Changing a minibinder one design at a time

The target is a carboxypeptidase regulatory-like domain-containing protein from Blastopirellula.

Target sequence: MRKYLCLFVLLAAGVGCGGPASYHVEGHVKYDGKPVEEGAIILRDLDEKFPSVRAEIVNGGYAMDVTPGKKIVQVRATRKTGRKIEANPGEIVEEVAEFIPRKHNFESELTIEVAGNQQDLNFDLEK

Starting binder sequence: SFNYSINSVEDLKKLLDIALMFDPKAAKLYQKLKEDPDDEKAIEEAKKLVRKYRFLRPEQFQQ

The two are predicted to dock like this:
């Protein structure tokens, strides 16, 4: 009985610690001085040890849990063009377009280090 | 046009990192293929996912 209980406790503890540490990071994203209203931010692991992590940007804000280490920051965002298009037969929607330049996503060189929780991890992207 | 040649699981994983900008499912498939590069179901799912986003290319992002 006591041996069985001790073994059970050890197995539960081991299972509960199976993944890498993660930290909570959050902040705002702006482009050309304006909050990004709708988009995504990706933290890509520079050393390729861990998968990339993605969060939605909503009204200029984002939050995610991310593994430690050096990350490349990528941002994409869309905005309405003012035109209407037919997305499916009988379905009219407002056209949206990407507006963040490649230098802030596909070609990003912006590097940060995740070493703990951060509540003011902000990104003010230049035009 | 952008090159979508998939000659290895490593190529597929690079395309999944691009797809992640648009679809959070890419992260799960990336991890599956990192853990088991011969997982045929994960390979097929990953190929389907990257094909869904193949028309989204860097040159479509102006400036």
């Amino acid at each position: 009985m006591r041996k069985y209980l001790c073994l059970f406790v050890l197995l539960a503890a081991g299972v509960g610690c199976g993944g890498p540490a993660s930290y909570h990071v959050e902040g705002h994203v702006k482009y050309d001085g304006k909050p990004v209203e709708e988009g995504a931010i990706i933290l890509r692991d520079l050393d390729e040890k861990f998968p990339s992590v993605r969060a939605e940007i909503v009204n200029g804000g984002y939050a995610m849990d991310v593994t430690p280490g050096k990350k490349i920051v990528q941002v994409r965002a869309t905005r309405k063009t003012g035109r209407k298009i037919e997305a499916n037969p009988g379905e009219i929607v407002e056209e949206v377009a990407e507006f963040i330049p490649r230098k802030h996503n596909f070609e990003s060189e912006l590097t940060i280090e995740v070493a703990g929780n951060q509540q003011d991890l902000n990104f003010d992207l230049e035009k | 046009s952008f090159n979508y040649s998939i000659n290895s699981v490593e190529d597929l994983k690079k395309l999944l990192d691009i797809a992640l900008m648009f679809d959070p499912k890419a992260a799960k498939l990336y991890q599956k293929l990192k853990e088991d590069p011969d997982d045929e179901k994960a390979i097929e799912e990953a190929k389907k996912l990257v094909r869904k986003y193949r028309f989204l290319r860097p040159e479509q992002f102006q400036q």

Nothing here is measured by experiment; the structures and all effects on binding are computational predictions.

Design 1. Problem: How does p.Met21His, in the binder's first helix, compare with the start? Solution: It scores below it. Met21 rests against the target's Ile42 and Phe106, and its backbone hydrogen-bonds to the target's Arg54. With the stiffer, more polar histidine, this sequence has no reliable modelled placement, so the new contacts are unknown. The start remains the running best.

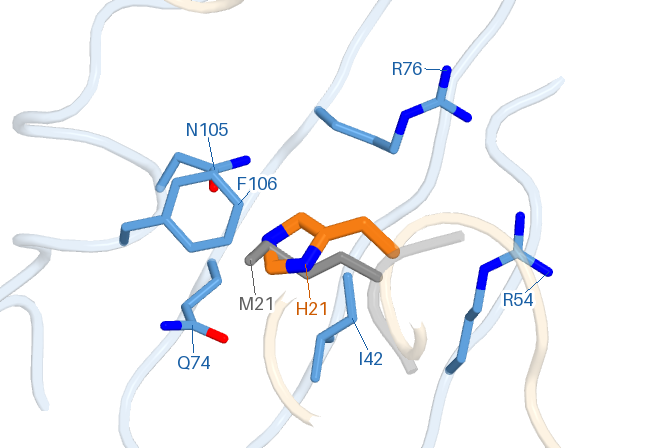
Position 21 with p.Met21His, the old side chain gray and the new orange, beside target Ile42, Arg54 and Phe106 in blue. These views use one predicted model apiece and draw its polar contacts as dashes; the text goes by what most predictions agree on, which may be fewer bonds.

Design 2. Problem: What if p.Met21His comes with the loop change p.Asp36Asn? Solution: The pair is a poorer predicted binder than the start. Asp36 has no lasting contact with the target, and the docking is again uncertain. Removing this negative charge does not offset the change at 21.

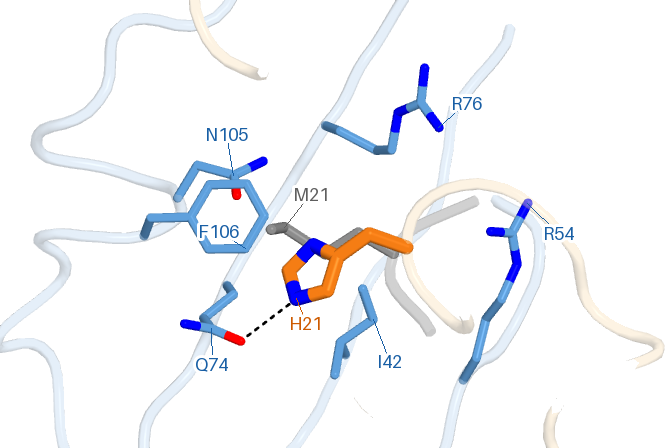
The change p.Met21His near target Ile42, Arg54 and Phe106.

Design 3. Problem: What do p.Asn7Asp and p.Ser8Glu do in the loop before helix 1? Solution: They are predicted to diminish binding. Neither original residue consistently touches the target, and the variant cannot be placed with confidence. The contacts do not explain the loss.

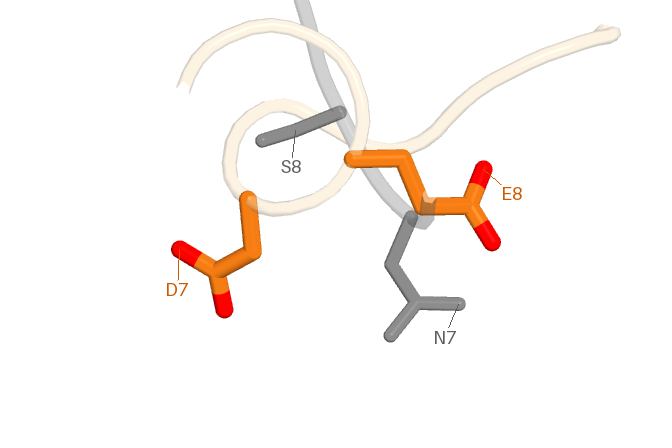
The changes p.Asn7Asp and p.Ser8Glu overlaid on the earlier pose, with no target residue close enough to draw.

Design 4. Problem: How does helix 1 respond to p.Ile18Glu? Solution: The change is predicted to destabilize the complex. Ile18 only grazes the target's Arg44 and Phe106. A glutamate could in principle pair with the arginine, but no dependable arrangement emerges. A charge may be unwelcome beside the phenyl ring.

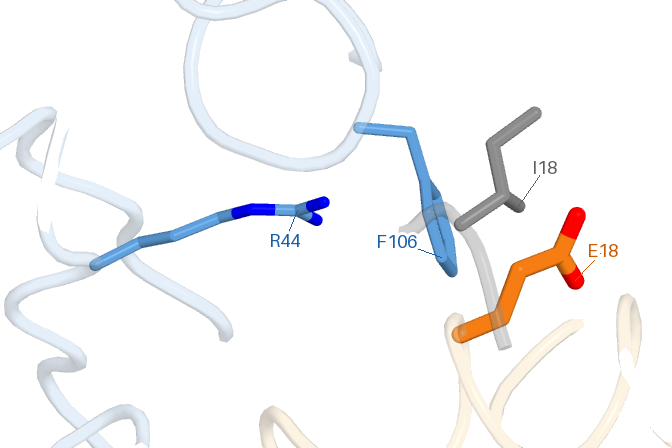
The change p.Ile18Glu near target Arg44 and Phe106.

Design 5. Problem: And p.Met21Lys? Solution: It scores far below the start, and its docking is unresolved. Lysine is long and flexible like methionine, but it brings a positive charge to where Met21 meets the target's Ile42 and Phe106. Shedding water from that charge, close to the target's arginines, is probably costly.

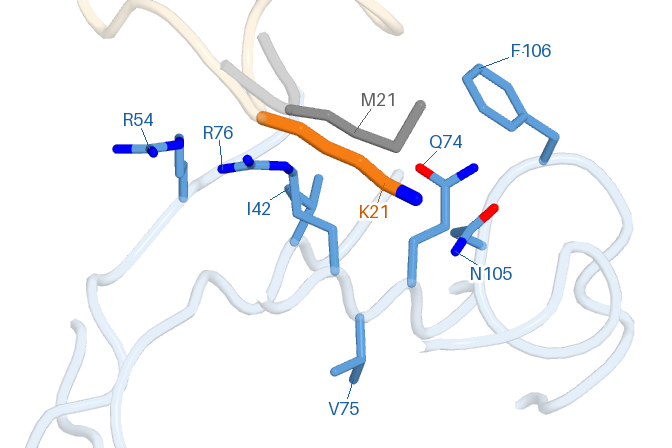
The change p.Met21Lys overlaid on the earlier pose, among target Ile42, Arg54, Arg76 and Phe106.

Design 6. Problem: What follows from p.Lys34Arg in helix 2? Solution: Predicted binding is about unchanged. Lys34 hydrogen-bonds to the backbone of the target's Lys49. Arginine, with more hydrogen-bond donors, keeps that bond, adds one to the backbone of Glu48 and leans on Lys49. Extra contacts need not mean a better design, and the change is not kept.

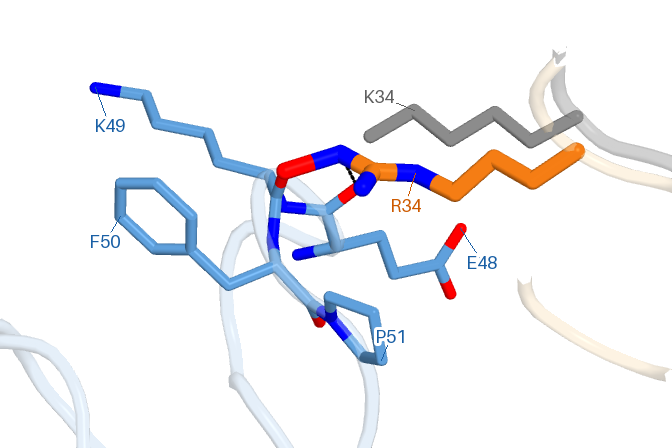
The change p.Lys34Arg beside target Glu48, Lys49, Phe50 and Pro51.

Design 7. Problem: How do p.Asp17Tyr in helix 1 and p.Pro24Gln in helix 2 fare together? Solution: They make a poorer predicted binder. Asp17 forms a salt bridge with the target's Arg44 and a hydrogen bond with its Ser52, while Pro24 just brushes its Arg54. Tyrosine cannot supply the salt bridge, a plausible cost, but the placement is uncertain and the two changes cannot be separated.

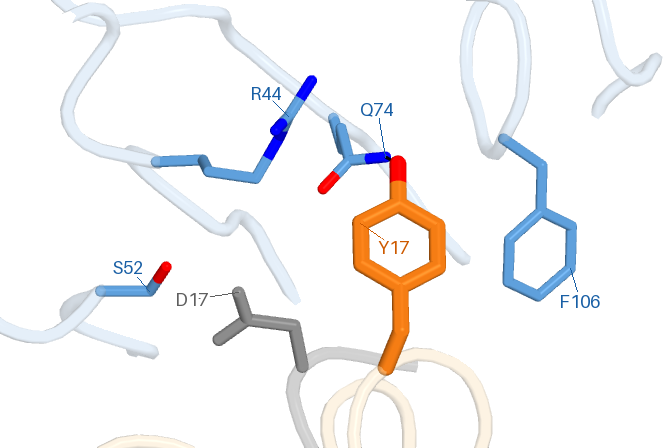
The change p.Asp17Tyr near target Arg44 and Ser52.

Design 8. Problem: What happens when p.Met21His is joined by the loop change p.Arg57Met? Solution: The pair is predicted to boost binding and becomes the running best. His21 retains methionine's contacts, hydrogen-bonds to the target's Gln74, and also lies against its Arg76 and Asn105. Meanwhile, binder Pro58 loses its backbone hydrogen bond to target Arg102, and binder Phe61 leaves target Glu98 and Phe106. Position 57 has no persistent target contact before or after, yet comparison with design 1 shows that it matters when His21 is present. Perhaps removing a positive charge eases the approach to an arginine-rich surface.

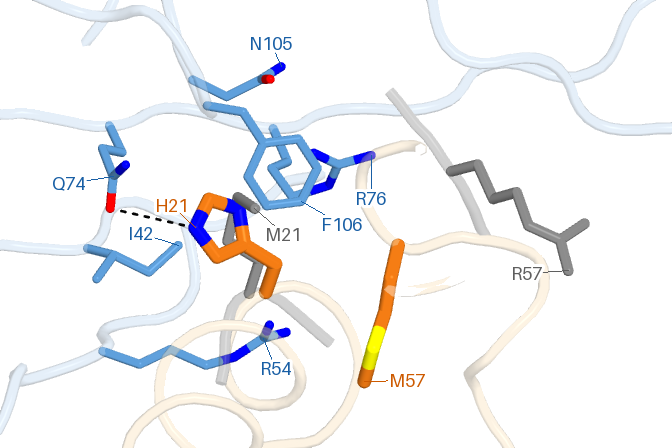
The changes p.Met21His and p.Arg57Met, with target Ile42, Gln74, Arg76 and Phe106.

Design 9. Problem: On this background, what comes of p.Ile18Tyr with p.Leu56Phe in helix 3? Solution: The design scores far below the running best and has no trustworthy pose. Ile18 now sits against the target's Phe106, which Leu56 lightly touches. Two larger aromatic side chains may crowd that ring, though either change could be responsible.

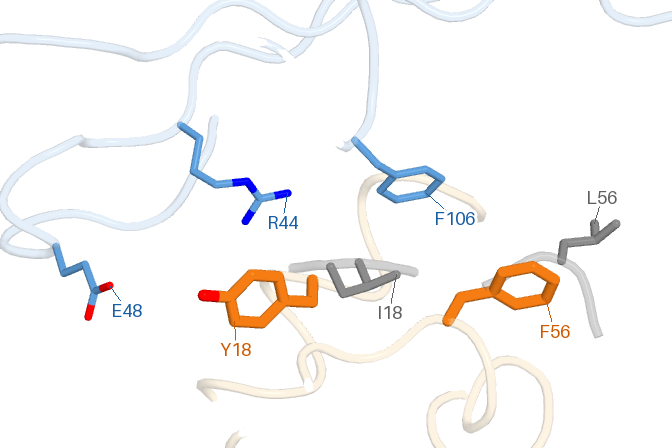
The changes p.Ile18Tyr and p.Leu56Phe, with target Arg44, Glu48 and Phe106.

Design 10. Problem: What is the effect of p.His21Asp plus p.Pro24Asp? Solution: They are predicted to destabilize the complex greatly. His21 and Pro24 both contact the target's Arg54, so acids might seem complementary, but the variant finds no clear placement. Aspartate probably cannot replace the histidine ring against the target's Ile42 and Phe106, and proline's nonpolar surface is lost too.

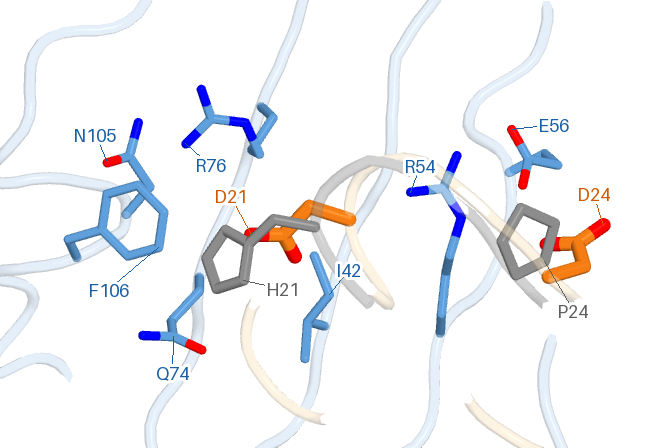
The changes p.His21Asp and p.Pro24Asp overlaid on the earlier pose, near target Ile42, Arg54, Glu56 and Gln74.

Design 11. Problem: Where do p.Leu20Gly and p.Phe22Leu, both in helix 1, leave the binder? Solution: It is a much poorer predicted binder, with uncertain docking. Leu20 covers the target's Ser52 and Arg54, and Phe22 meets its Arg76 and Phe106. Glycine removes a side chain and tends to loosen helices, while leucine lacks the flat ring that suits arginine and aromatic partners. Both could contribute.

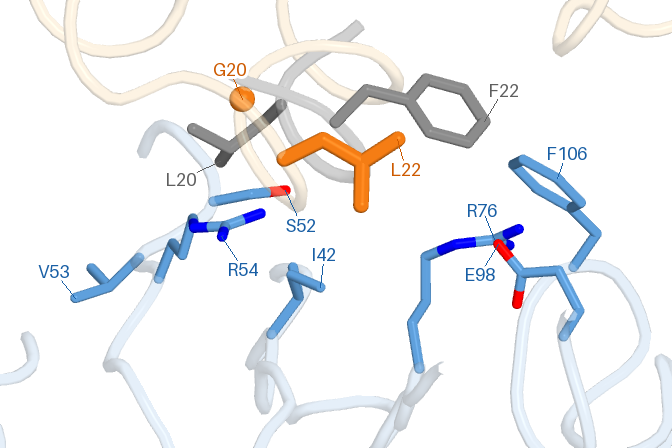
The changes p.Leu20Gly and p.Phe22Leu overlaid on the earlier pose, near target Ser52, Arg54, Arg76 and Phe106.

Design 12. Problem: What about p.Phe22Tyr with p.Tyr30Ile in helix 2? Solution: The combination is predicted to diminish binding sharply, and no convincing pose results. The first change adds a hydroxyl to the ring facing the target's Arg76 and Phe106. The second removes the ring resting on its Pro51, a common favorable pairing. Which matters more is unknown.

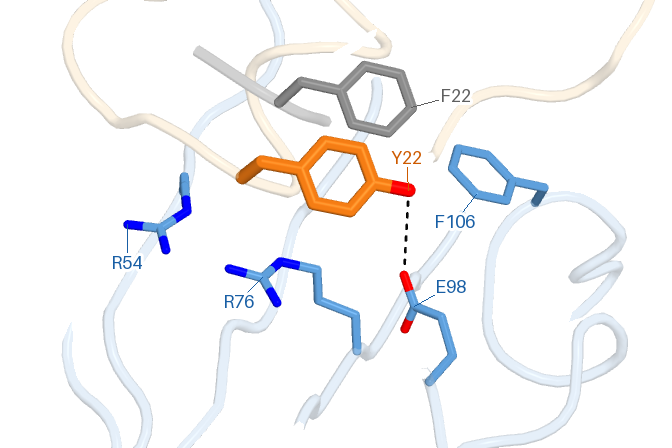
The change p.Phe22Tyr near target Arg54, Arg76, Glu98 and Phe106.

Design 13. Problem: How does the binder do with p.Asp17Lys and p.His21Arg? Solution: It scores far below the running best. Asp17 hydrogen-bonds to the target's Ser52, and His21 to its Gln74. The replacements cannot be located reliably, but both are long and positive, so repulsion from the target's arginines is a reasonable inference, consistent with design 5.

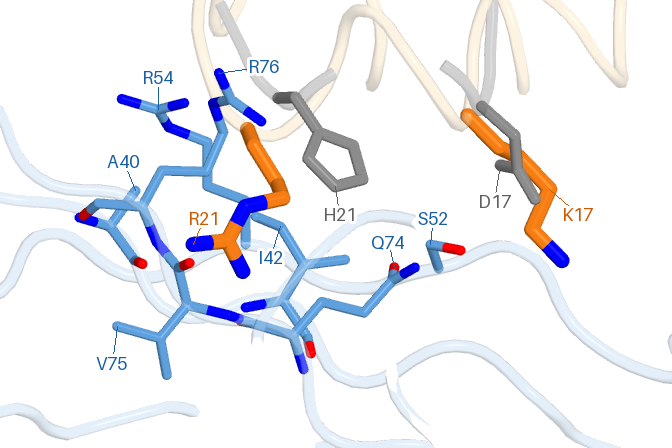
The changes p.Asp17Lys and p.His21Arg overlaid on the earlier pose, near target Ser52, Arg54, Gln74 and Arg76.

Design 14. Problem: What results from p.Ser8Asp together with p.Ile18Val? Solution: They are predicted to stabilize the complex greatly, and both enter the running best. Valine, one carbon smaller, keeps isoleucine's contact with the target's Phe106, and binder Asp17 now nestles against target Ser52. Position 8 still has no regular target contact. The smaller side chain may let the helix seat better, or aspartate may steady the helix's start, but neither change is tested alone.

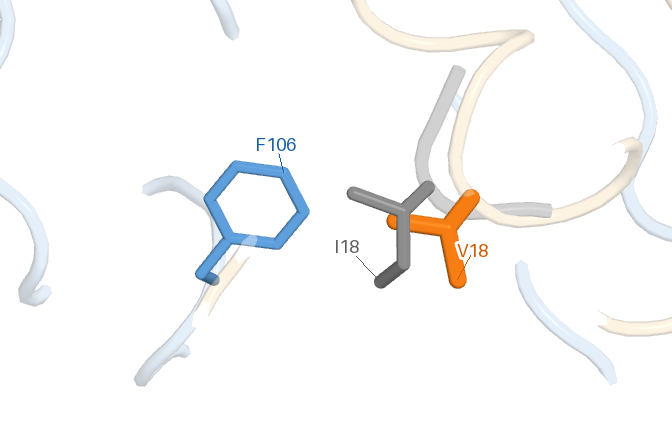
The change p.Ile18Val beside target Phe106.

Design 15. Problem: What do p.Asp17Glu and p.His21Phe do to this binder? Solution: They make it a far poorer predicted binder, with no settled placement. Asp17 hydrogen-bonds to both the side chain and backbone of the target's Ser52, a geometry that longer glutamate may miss. Phenylalanine keeps a ring at 21 but cannot make histidine's hydrogen bond to the target's Gln74.

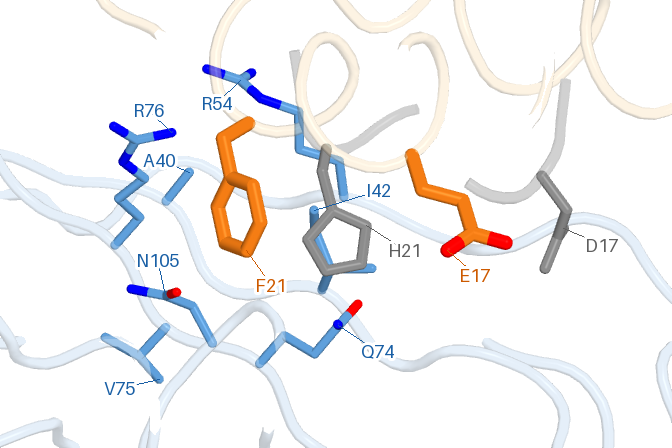
The changes p.Asp17Glu and p.His21Phe near target Ile42, Arg54, Gln74 and Arg76.

Design 16. Problem: What is the outcome of p.Leu20Tyr with p.Phe22Tyr? Solution: The pair is predicted to diminish binding heavily, leaving the pose in doubt. Leu20 fits along the target's Ser52, Val53 and Arg54, where tyrosine may be too bulky. The hydroxyl added at 22, near the target's Arg76 and Phe106, is a suspect shared with design 12, although it is never tried alone.

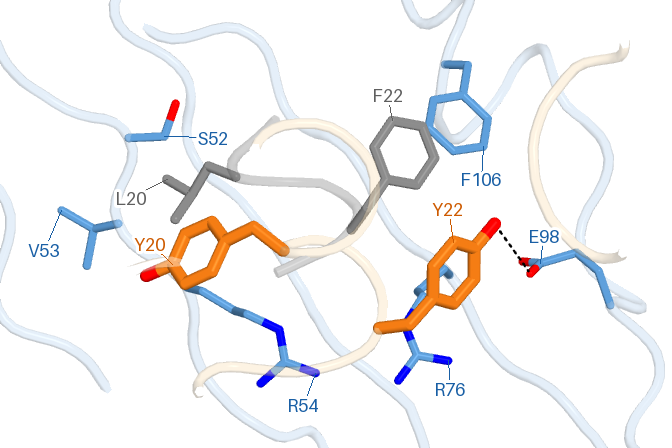
The changes p.Leu20Tyr and p.Phe22Tyr near target Ser52, Val53, Arg54, Arg76 and Phe106.

Design 17. Problem: How does p.Phe2Tyr, near the binder's N terminus, compare? Solution: It scores above the running best and is carried forward. Neither ring makes sustained contact with the target, so the contacts do not account for the gain. An effect within the binder's own fold is possible.

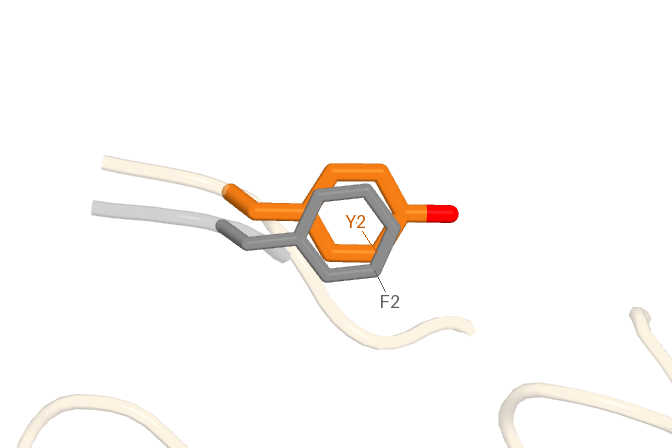
The change p.Phe2Tyr, with no target residue close enough to draw.

Design 18. Problem: What if p.His21Met restores the starting residue? Solution: It is predicted to destabilize the complex severely. Methionine touches the same target residues as His21, adds Asn105, and gains a hydrogen bond from its backbone to Arg76, but the hydrogen bond to Gln74 disappears. This single change shows that histidine matters in this background, probably through that bond, even though it lowers the ranking in design 1.

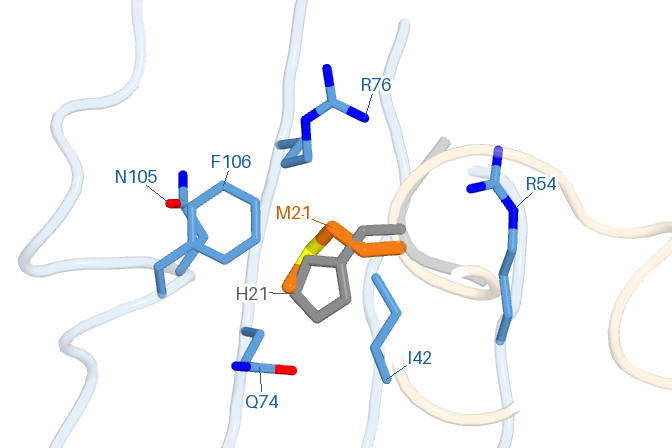
The change p.His21Met among target Ile42, Gln74, Arg76, Asn105 and Phe106.

Design 19. Problem: What does p.Leu56Ala do in helix 3? Solution: It gives a much poorer predicted binder that cannot be docked with confidence. Leu56 only skims the target's Phe106, too little to explain so large a drop. Leucine may instead support the binder's own packing.

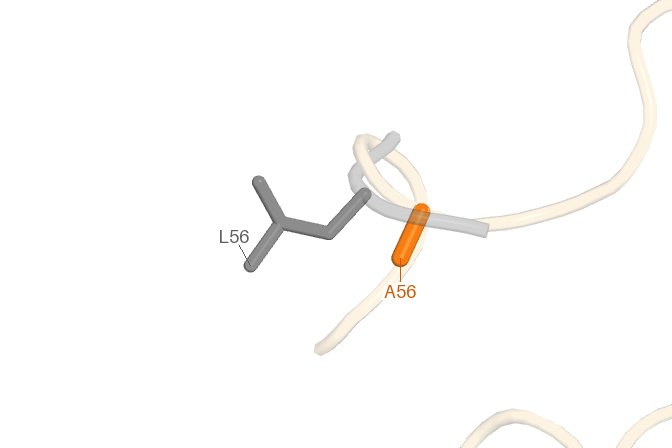
The change p.Leu56Ala, with no target residue close enough to draw.

The best overall is design 17, which scores far above the start and has a confidently predicted interface. It carries p.Phe2Tyr, p.Ser8Asp, p.Ile18Val, p.Met21His and p.Arg57Met.

Final binder sequence: SYNYSINDVEDLKKLLDVALHFDPKAAKLYQKLKEDPDDEKAIEEAKKLVRKYRFLMPEQFQQ

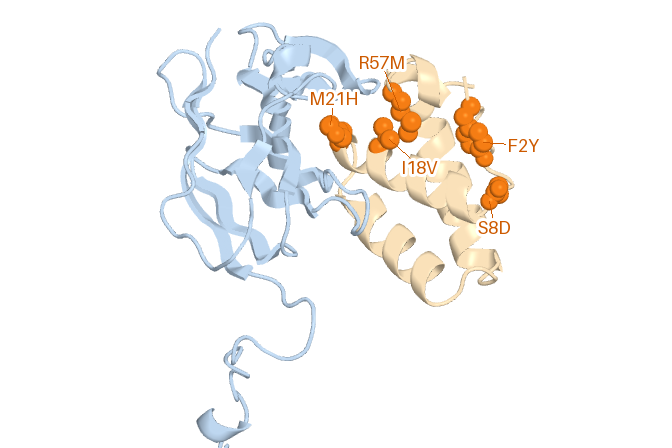
The whole final complex, with the target pale blue, the binder pale orange and side chains that differ from the start as orange spheres.

What does this target want from a binder? The predictions favor an interface carried by helix 1. At its center is His21, a ring that lies against the target's Ile42, Arg76 and Phe106 and hydrogen-bonds to its Gln74, favored once Met57 is present. Around it, they favor a short acid at 17 for target Ser52, a small nonpolar residue at 18 for Phe106, leucine at 20 along Ser52 to Arg54, and phenylalanine at 22 for Arg76 and Phe106. Binder Pro24, Tyr30 and Pro58 complete the interface against target Arg54, Pro51 and Phe106, respectively. Tyr2, Leu56 and Met57 are worth keeping despite little or no target contact.

The predictions disfavor charge at 18 or 21 and alanine at 56. Less certainly, since these changes come in pairs, they disfavor longer side chains at 17, glycine at 20, leucine at 22, and tyrosine at 18, 20 or 22.